# A minibinder for an AraC-like DNA-binding protein

The target is an AraC-like DNA-binding protein from Luteibacter rhizovicinus.

Target sequence: MPAIDPRYRRIKSYIEKNLDDSELDAASIQAVFGLSRATLYRLFDEVGGITRYIRDSRLTAAYNHLQQHPSCNLTWLLYELGFASERQFQRSFRARFGVSPAQWRERCRHREDGYECVLDFA

Starting binder: PSAEDQKQLIAEIQDVTNQLDELNRRGLQDSAEHARLADELRAKLREYRQAFPGGEELRTQLIEAHQLQREARQQ

Backbone model:
Amino acid sequence: MPAIDPRYRRIKSYIEKNLDDSELDAASIQAVFGLSRATLYRLFDEVGGITRYIRDSRLTAAYNHLQQHPSCNLTWLLYELGFASERQFQRSFRARFGVSPAQWRERCRHREDGYECVLDFA
Amino acid sequence: PSAEDQKQLIAEIQDVTNQLDELNRRGLQDSAEHARLADELRAKLREYRQAFPGGEELRTQLIEAHQLQREARQQ
């Protein structure tokens, strides 16, 4: 199982520590850990592959950043986190969280007045 | 890289970001100009990260600029 492979846990930790590096991708991870492409993709197969895992991690980082800093410029944020385009960011964020980045930001601005900023699952 | 170089690169990043925001407001996300500016922003962000590791000053200045704009509107 990939979840018990020590390389999986080390790569996960590395991704989490380097999410704000727009150069973070499968190739850079292969270089750091000395892994073939096939091995890296196999390690992350259960989560939909390394590329999906990185994207989902970036989406979570964007979500948390907007929660902490609801005044943040979205265009800077998406490119700083390595998204390929505004369309990809908007589509992926909505698909994962059920709201647009701007809607989430606006909800978090209201929380500054009322102290609760969480997604309600529908 | 110097403090003046950092200030200049931050200003350039802010400018490109603002131009992209304007194109986005006009619905021009698929334009050639948008593609050029997006490539420029990525290149400048990469340059900044290489010259000024951590990126904390850039994030701080962008947040402060937005907060000052919000405060000015409330007056």

Every structure and binding outcome here comes from prediction, and none has been measured.

## Around the target's Tyr79 and Trp76

We begin with R42Y/H66T, which ranks far worse than the starting design. The binder's Arg42, on helix 2, lies against the target's Tyr79 and hydrogen-bonds to the backbone of Ala84. Its His66, on helix 3, bonds to the backbone of target Ser71. With both replaced, the binder cannot be placed reliably.

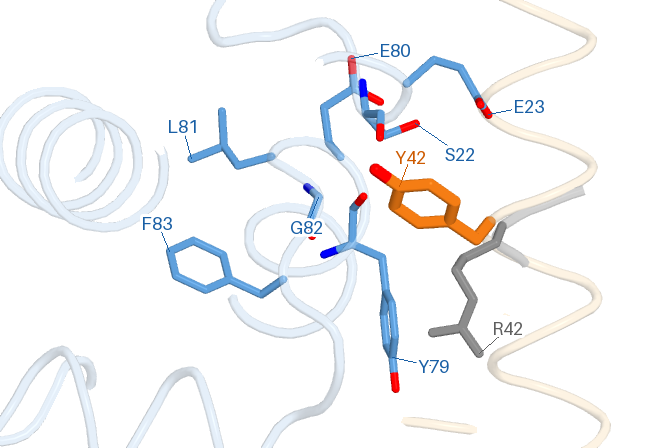
R42Y, laid onto the earlier pose near target Tyr79, Glu80 and Phe83, with the old side chain gray, the new one orange and target residues blue. The close-ups each come from a single predicted structure, whose polar contacts are dashed; the description keeps to bonds found in a majority of the models.

R42Y alone is also a large predicted loss. Again no dependable complex emerges, so this change is damaging enough by itself. A stiff tyrosine probably cannot copy the way arginine runs along a ring and then reaches a backbone carbonyl.

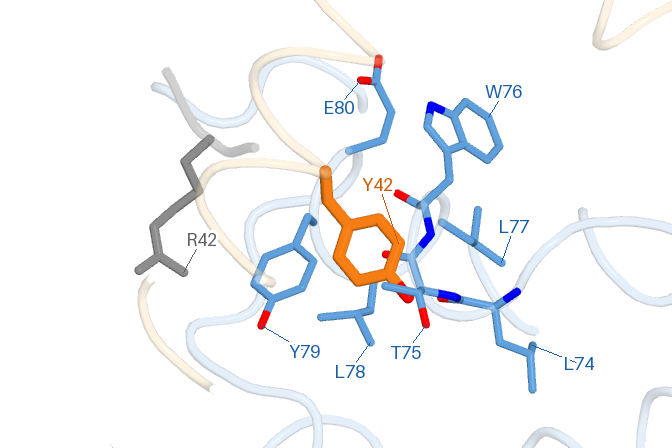
R42Y, laid onto the earlier pose near target Trp76, Tyr79 and Glu80.

Next, L62M ranks better. On helix 3, methionine touches the target's Trp76 as leucine did, and binder His66 gains a hydrogen bond to target Arg105. The more flexible side chain may settle more easily against the ring. This becomes the working design.

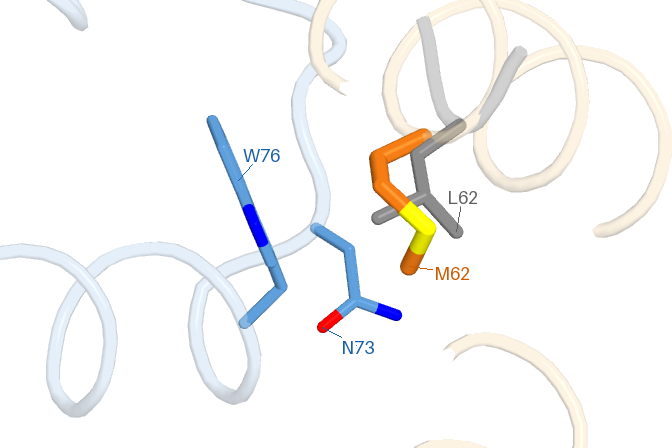
L62M beside target Asn73 and Trp76.

Q14L leaves the ranking about level. Neither side chain at this helix 1 position keeps in touch with the target, and we retain glutamine.

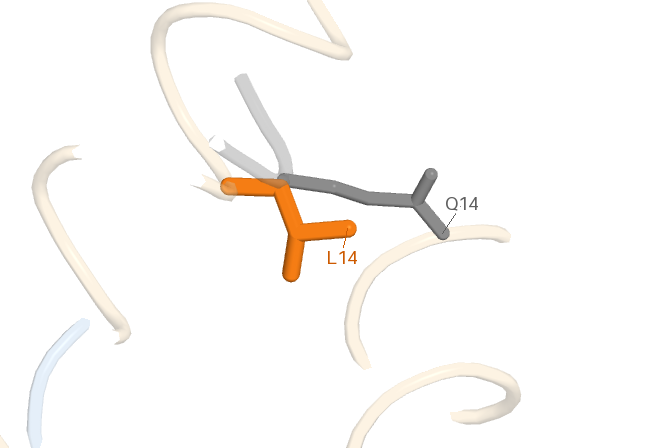
Q14L, with no target residue near enough to draw.

T17I/L45N brings a predicted gain. On helix 1, Thr17 touched the target's Thr75 and Trp76, whereas isoleucine meets Asn73 and Trp76. On helix 2, Leu45 rested against target Tyr79 and Glu80, whereas asparagine hydrogen-bonds to Trp76.

The binder also moves, bringing its Leu41 onto Trp76 and drawing its Met62 away. A small polar group may suit the spot beside tryptophan, though this step cannot separate the changes. Both enter the working design.

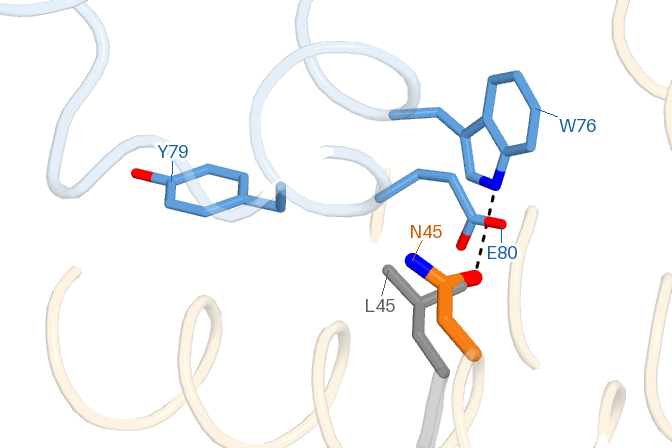
L45N among target Trp76, Tyr79 and Glu80.

## The charged residues and the target's His69

With R49V/E71A, the design ranks far worse. The binder's Arg49, on helix 2, formed salt bridges with target Asp20 and Glu80, while its Glu71, on helix 3, paired with Arg109. Valine and alanine offer no charge, and the predicted arrangement becomes unreliable. Either change could be responsible.

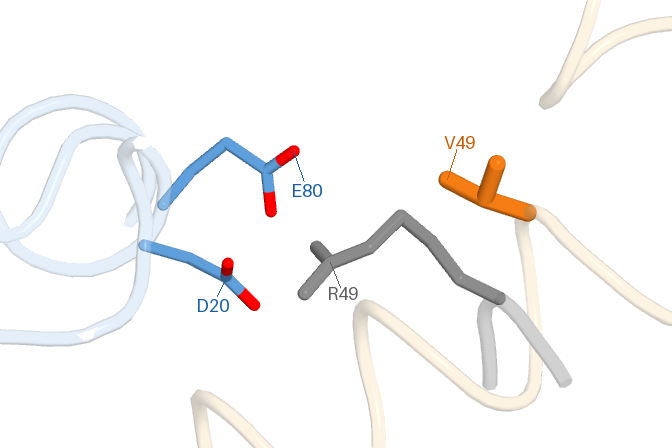
R49V near target Asp20 and Glu80.

D30Y/R59H produces a large predicted loss. In the binder's loop, Asp30 paired with target Arg87, which tyrosine only grazes. On helix 3, Arg59 touched target Trp76 and formed a salt bridge with Glu80. Histidine keeps the former, gives up the latter, and meets His65 and His69, hydrogen-bonding to His69. The binder slides, and its Leu41 leaves Trp76. New contacts need not make a better interface.

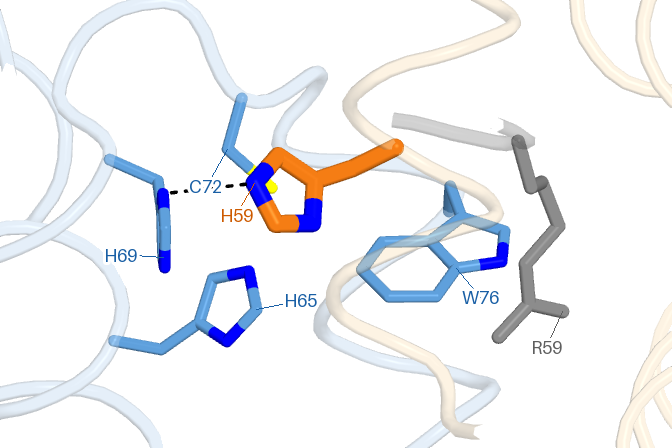
R59H near target His65, His69 and Trp76, with the old binder laid onto the new pose.

The next step, N45L/T60Q, ranks worse. Binder position 45 trades its hydrogen bond to target Trp76 for contact with Tyr79. On helix 3, Thr60 touched target His69, but glutamine finds no lasting partner. The binder repositions, and its Asp21 loses a hydrogen bond to target Asn73.

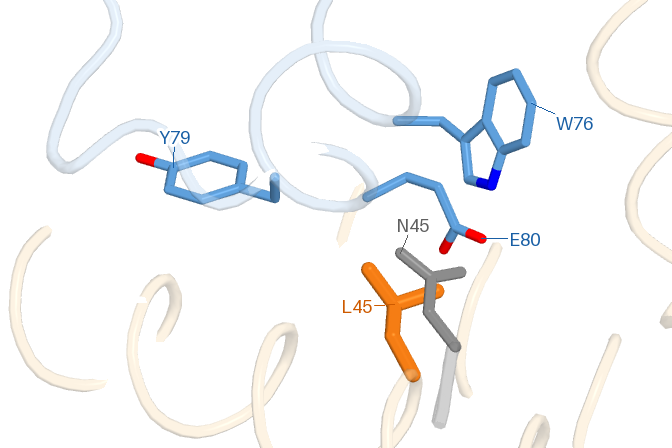
N45L beside target Trp76, Tyr79 and Glu80.

R59Q makes no real difference to the ranking. Glutamine stays against target Trp76 without the salt bridge to Glu80, and binder Glu56 no longer sits close to that same negative charge. The lost attraction and the eased repulsion may cancel. We keep Arg59, although its charge appears dispensable.

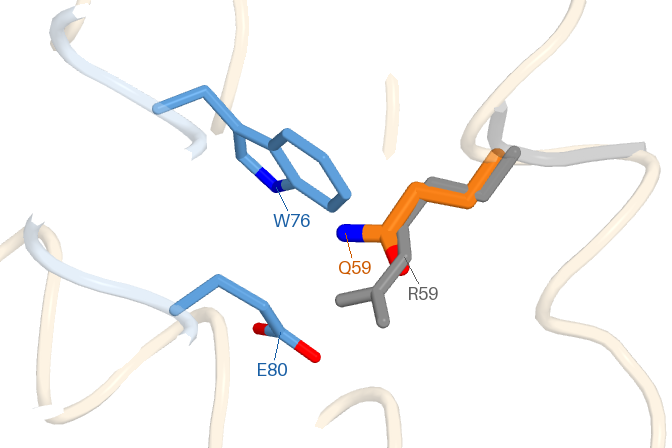
R59Q with target Trp76 and Glu80.

For N45Q/R49P, the predicted loss is large. The longer Gln45 touches target Trp76 and Glu80 and bonds to the Trp76 backbone, but the binder now sits differently. Pro49 abandons arginine's salt bridges to target Asp20 and Glu80, and proline may also distort helix 2. Both steps that remove Arg49 fare poorly, which suggests it matters, although each includes another change.

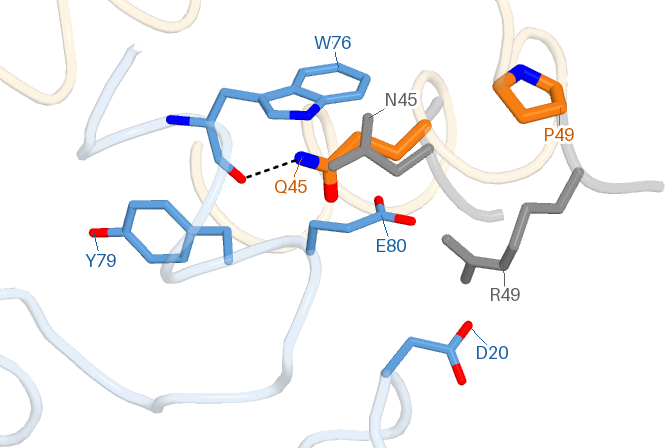
N45Q/R49P near target Asp20, Trp76, Tyr79 and Glu80.

## The target's Asn73 and its surroundings

D21L/R46H ranks far below the working design. On helix 1, the binder's Asp21 hydrogen-bonds to target Asn73 and Thr75, which leucine merely brushes. On helix 2, arginine and histidine at position 46 both make only glancing contact with target Asp20. Leaving Asn73 and Thr75 without their polar partner is thus the likelier cause.

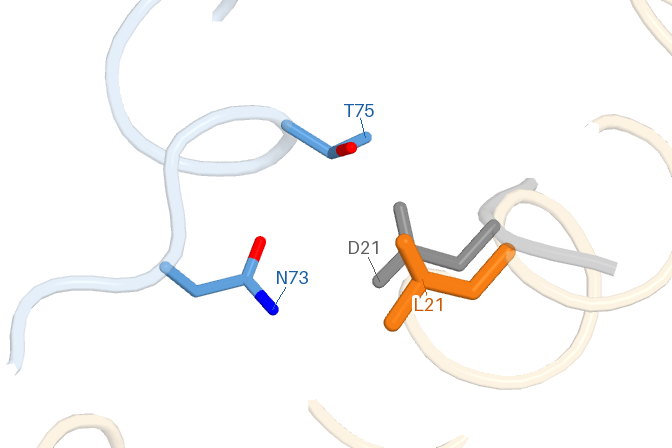
D21L facing target Asn73 and Thr75.

After Q69A, the ranking is essentially unchanged. This helix 3 position holds no persistent contact with either side chain, and the change is set aside.

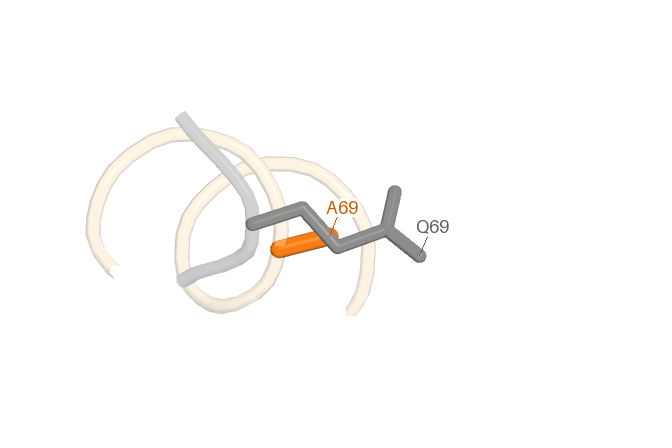
Q69A, with no target residue within drawing range.

N45L/T60I gives a predicted loss. Binder Leu45 again meets target Tyr79 in place of the bond to Trp76, and Ile60 fails to keep threonine's contact with His69. As the binder moves, its Leu41 comes off Trp76. Leu45 has now ranked worse alongside both a polar and a nonpolar residue at 60. That hints at a preference for Asn45, but both variants also lose the His69 contact.

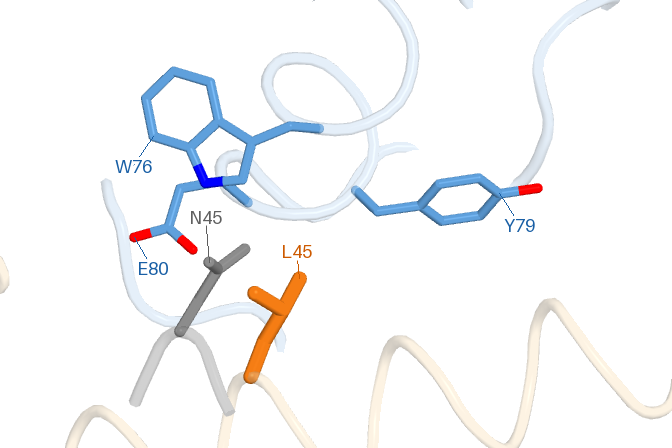
N45L amid target Trp76, Tyr79 and Glu80.

D30A/Q67R ranks far worse. Alanine removes the loop's salt bridge to target Arg87. On helix 3, Gln67 lay against target Ser71 and Asn73 and hydrogen-bonded to Asn73. Arginine still touches Asn73, but loses the bond and brings positive charge close to target Arg105 and Arg109. The binder's Glu71 also loses its pairing with Arg109, so repulsion is a plausible contributor.

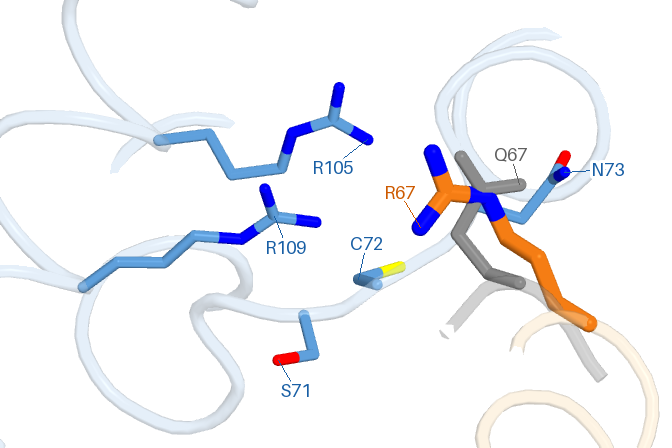
Q67R near target Ser71, Asn73, Arg105 and Arg109.

## The target's His65, His69 and Arg87

I17T/T60Y ranks better. Binder position 17 returns to threonine and still touches target Asn73 and Trp76. Where Thr60 reached only His69, tyrosine spans the target's His65, His69 and Trp76. Binder Glu64 also gains a hydrogen bond to His69, and Leu20 meets Tyr79.

A broad ring suits this aromatic patch and probably explains the gain, though it is not tested alone. The working design takes both changes.

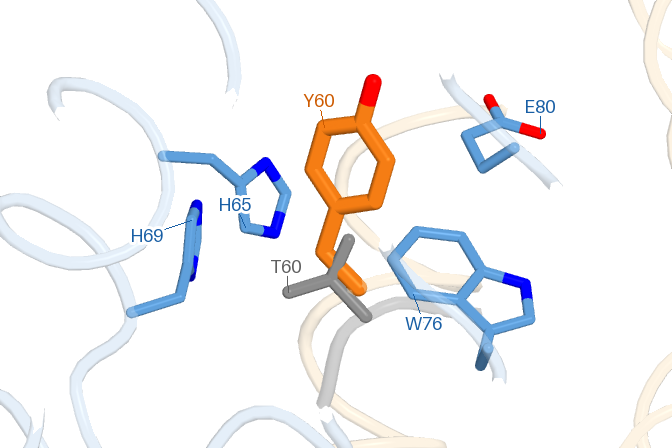
T60Y with target His65, His69, Trp76 and Glu80.

D30Y by itself ranks about the same. The loop's salt bridge to target Arg87 gives way to a faint touch, so that pairing seems optional here. This points toward R59H and Q67R as the causes of the earlier paired losses, although the background has changed and Ala30 is never tested alone. Asp30 stays.

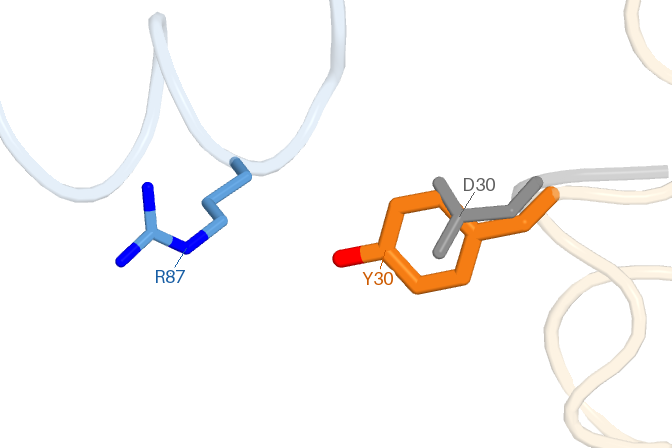
D30Y beside target Arg87.

## What this target wants

The best design carries L45N/T60Y/L62M. It ranks far better than the start, and its interface is predicted with confidence.

Final binder: PSAEDQKQLIAEIQDVTNQLDELNRRGLQDSAEHARLADELRAKNREYRQAFPGGEELRYQMIEAHQLQREARQQ

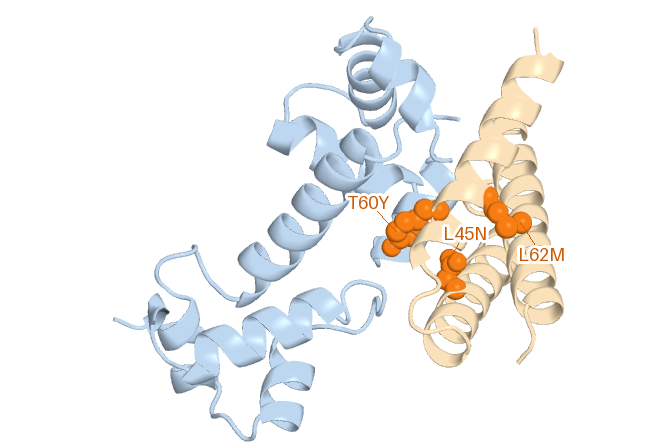
The final complex, with the target pale blue, the binder pale orange and side chains that differ from the start as orange spheres.

The predictions favor a binder that surrounds the target's Trp76 and Tyr79. Binder Thr17, Leu20, Ala38, Leu41 and Ile63 supply small or nonpolar surfaces there. Arg42 lies along Tyr79 and bonds to the backbone of Phe83 and Ala84.

With less certainty, they favor a short polar side chain at binder position 45 for Trp76, and an aromatic one at 60 for the target's His65 and His69. Met62 gives a gain when introduced, though it makes no steady contact in the final complex.

Around this core, the predictions favor matched polar partners, on evidence from paired changes. The binder's Asp21 serves target Asn73 and Thr75, and its neutral Gln67 also bonds to Asn73. Its Arg49 answers the target's Asp20 and Glu80, and its Glu71 answers Arg109.

The clearest thing to avoid is tyrosine at binder position 42. Leucine at 21 or 45, valine or proline at 49, histidine at 59 and positive charge at 67 are also suspect. Positions 14 and 69, tyrosine at 30 and glutamine at 59 appear to leave room for variation.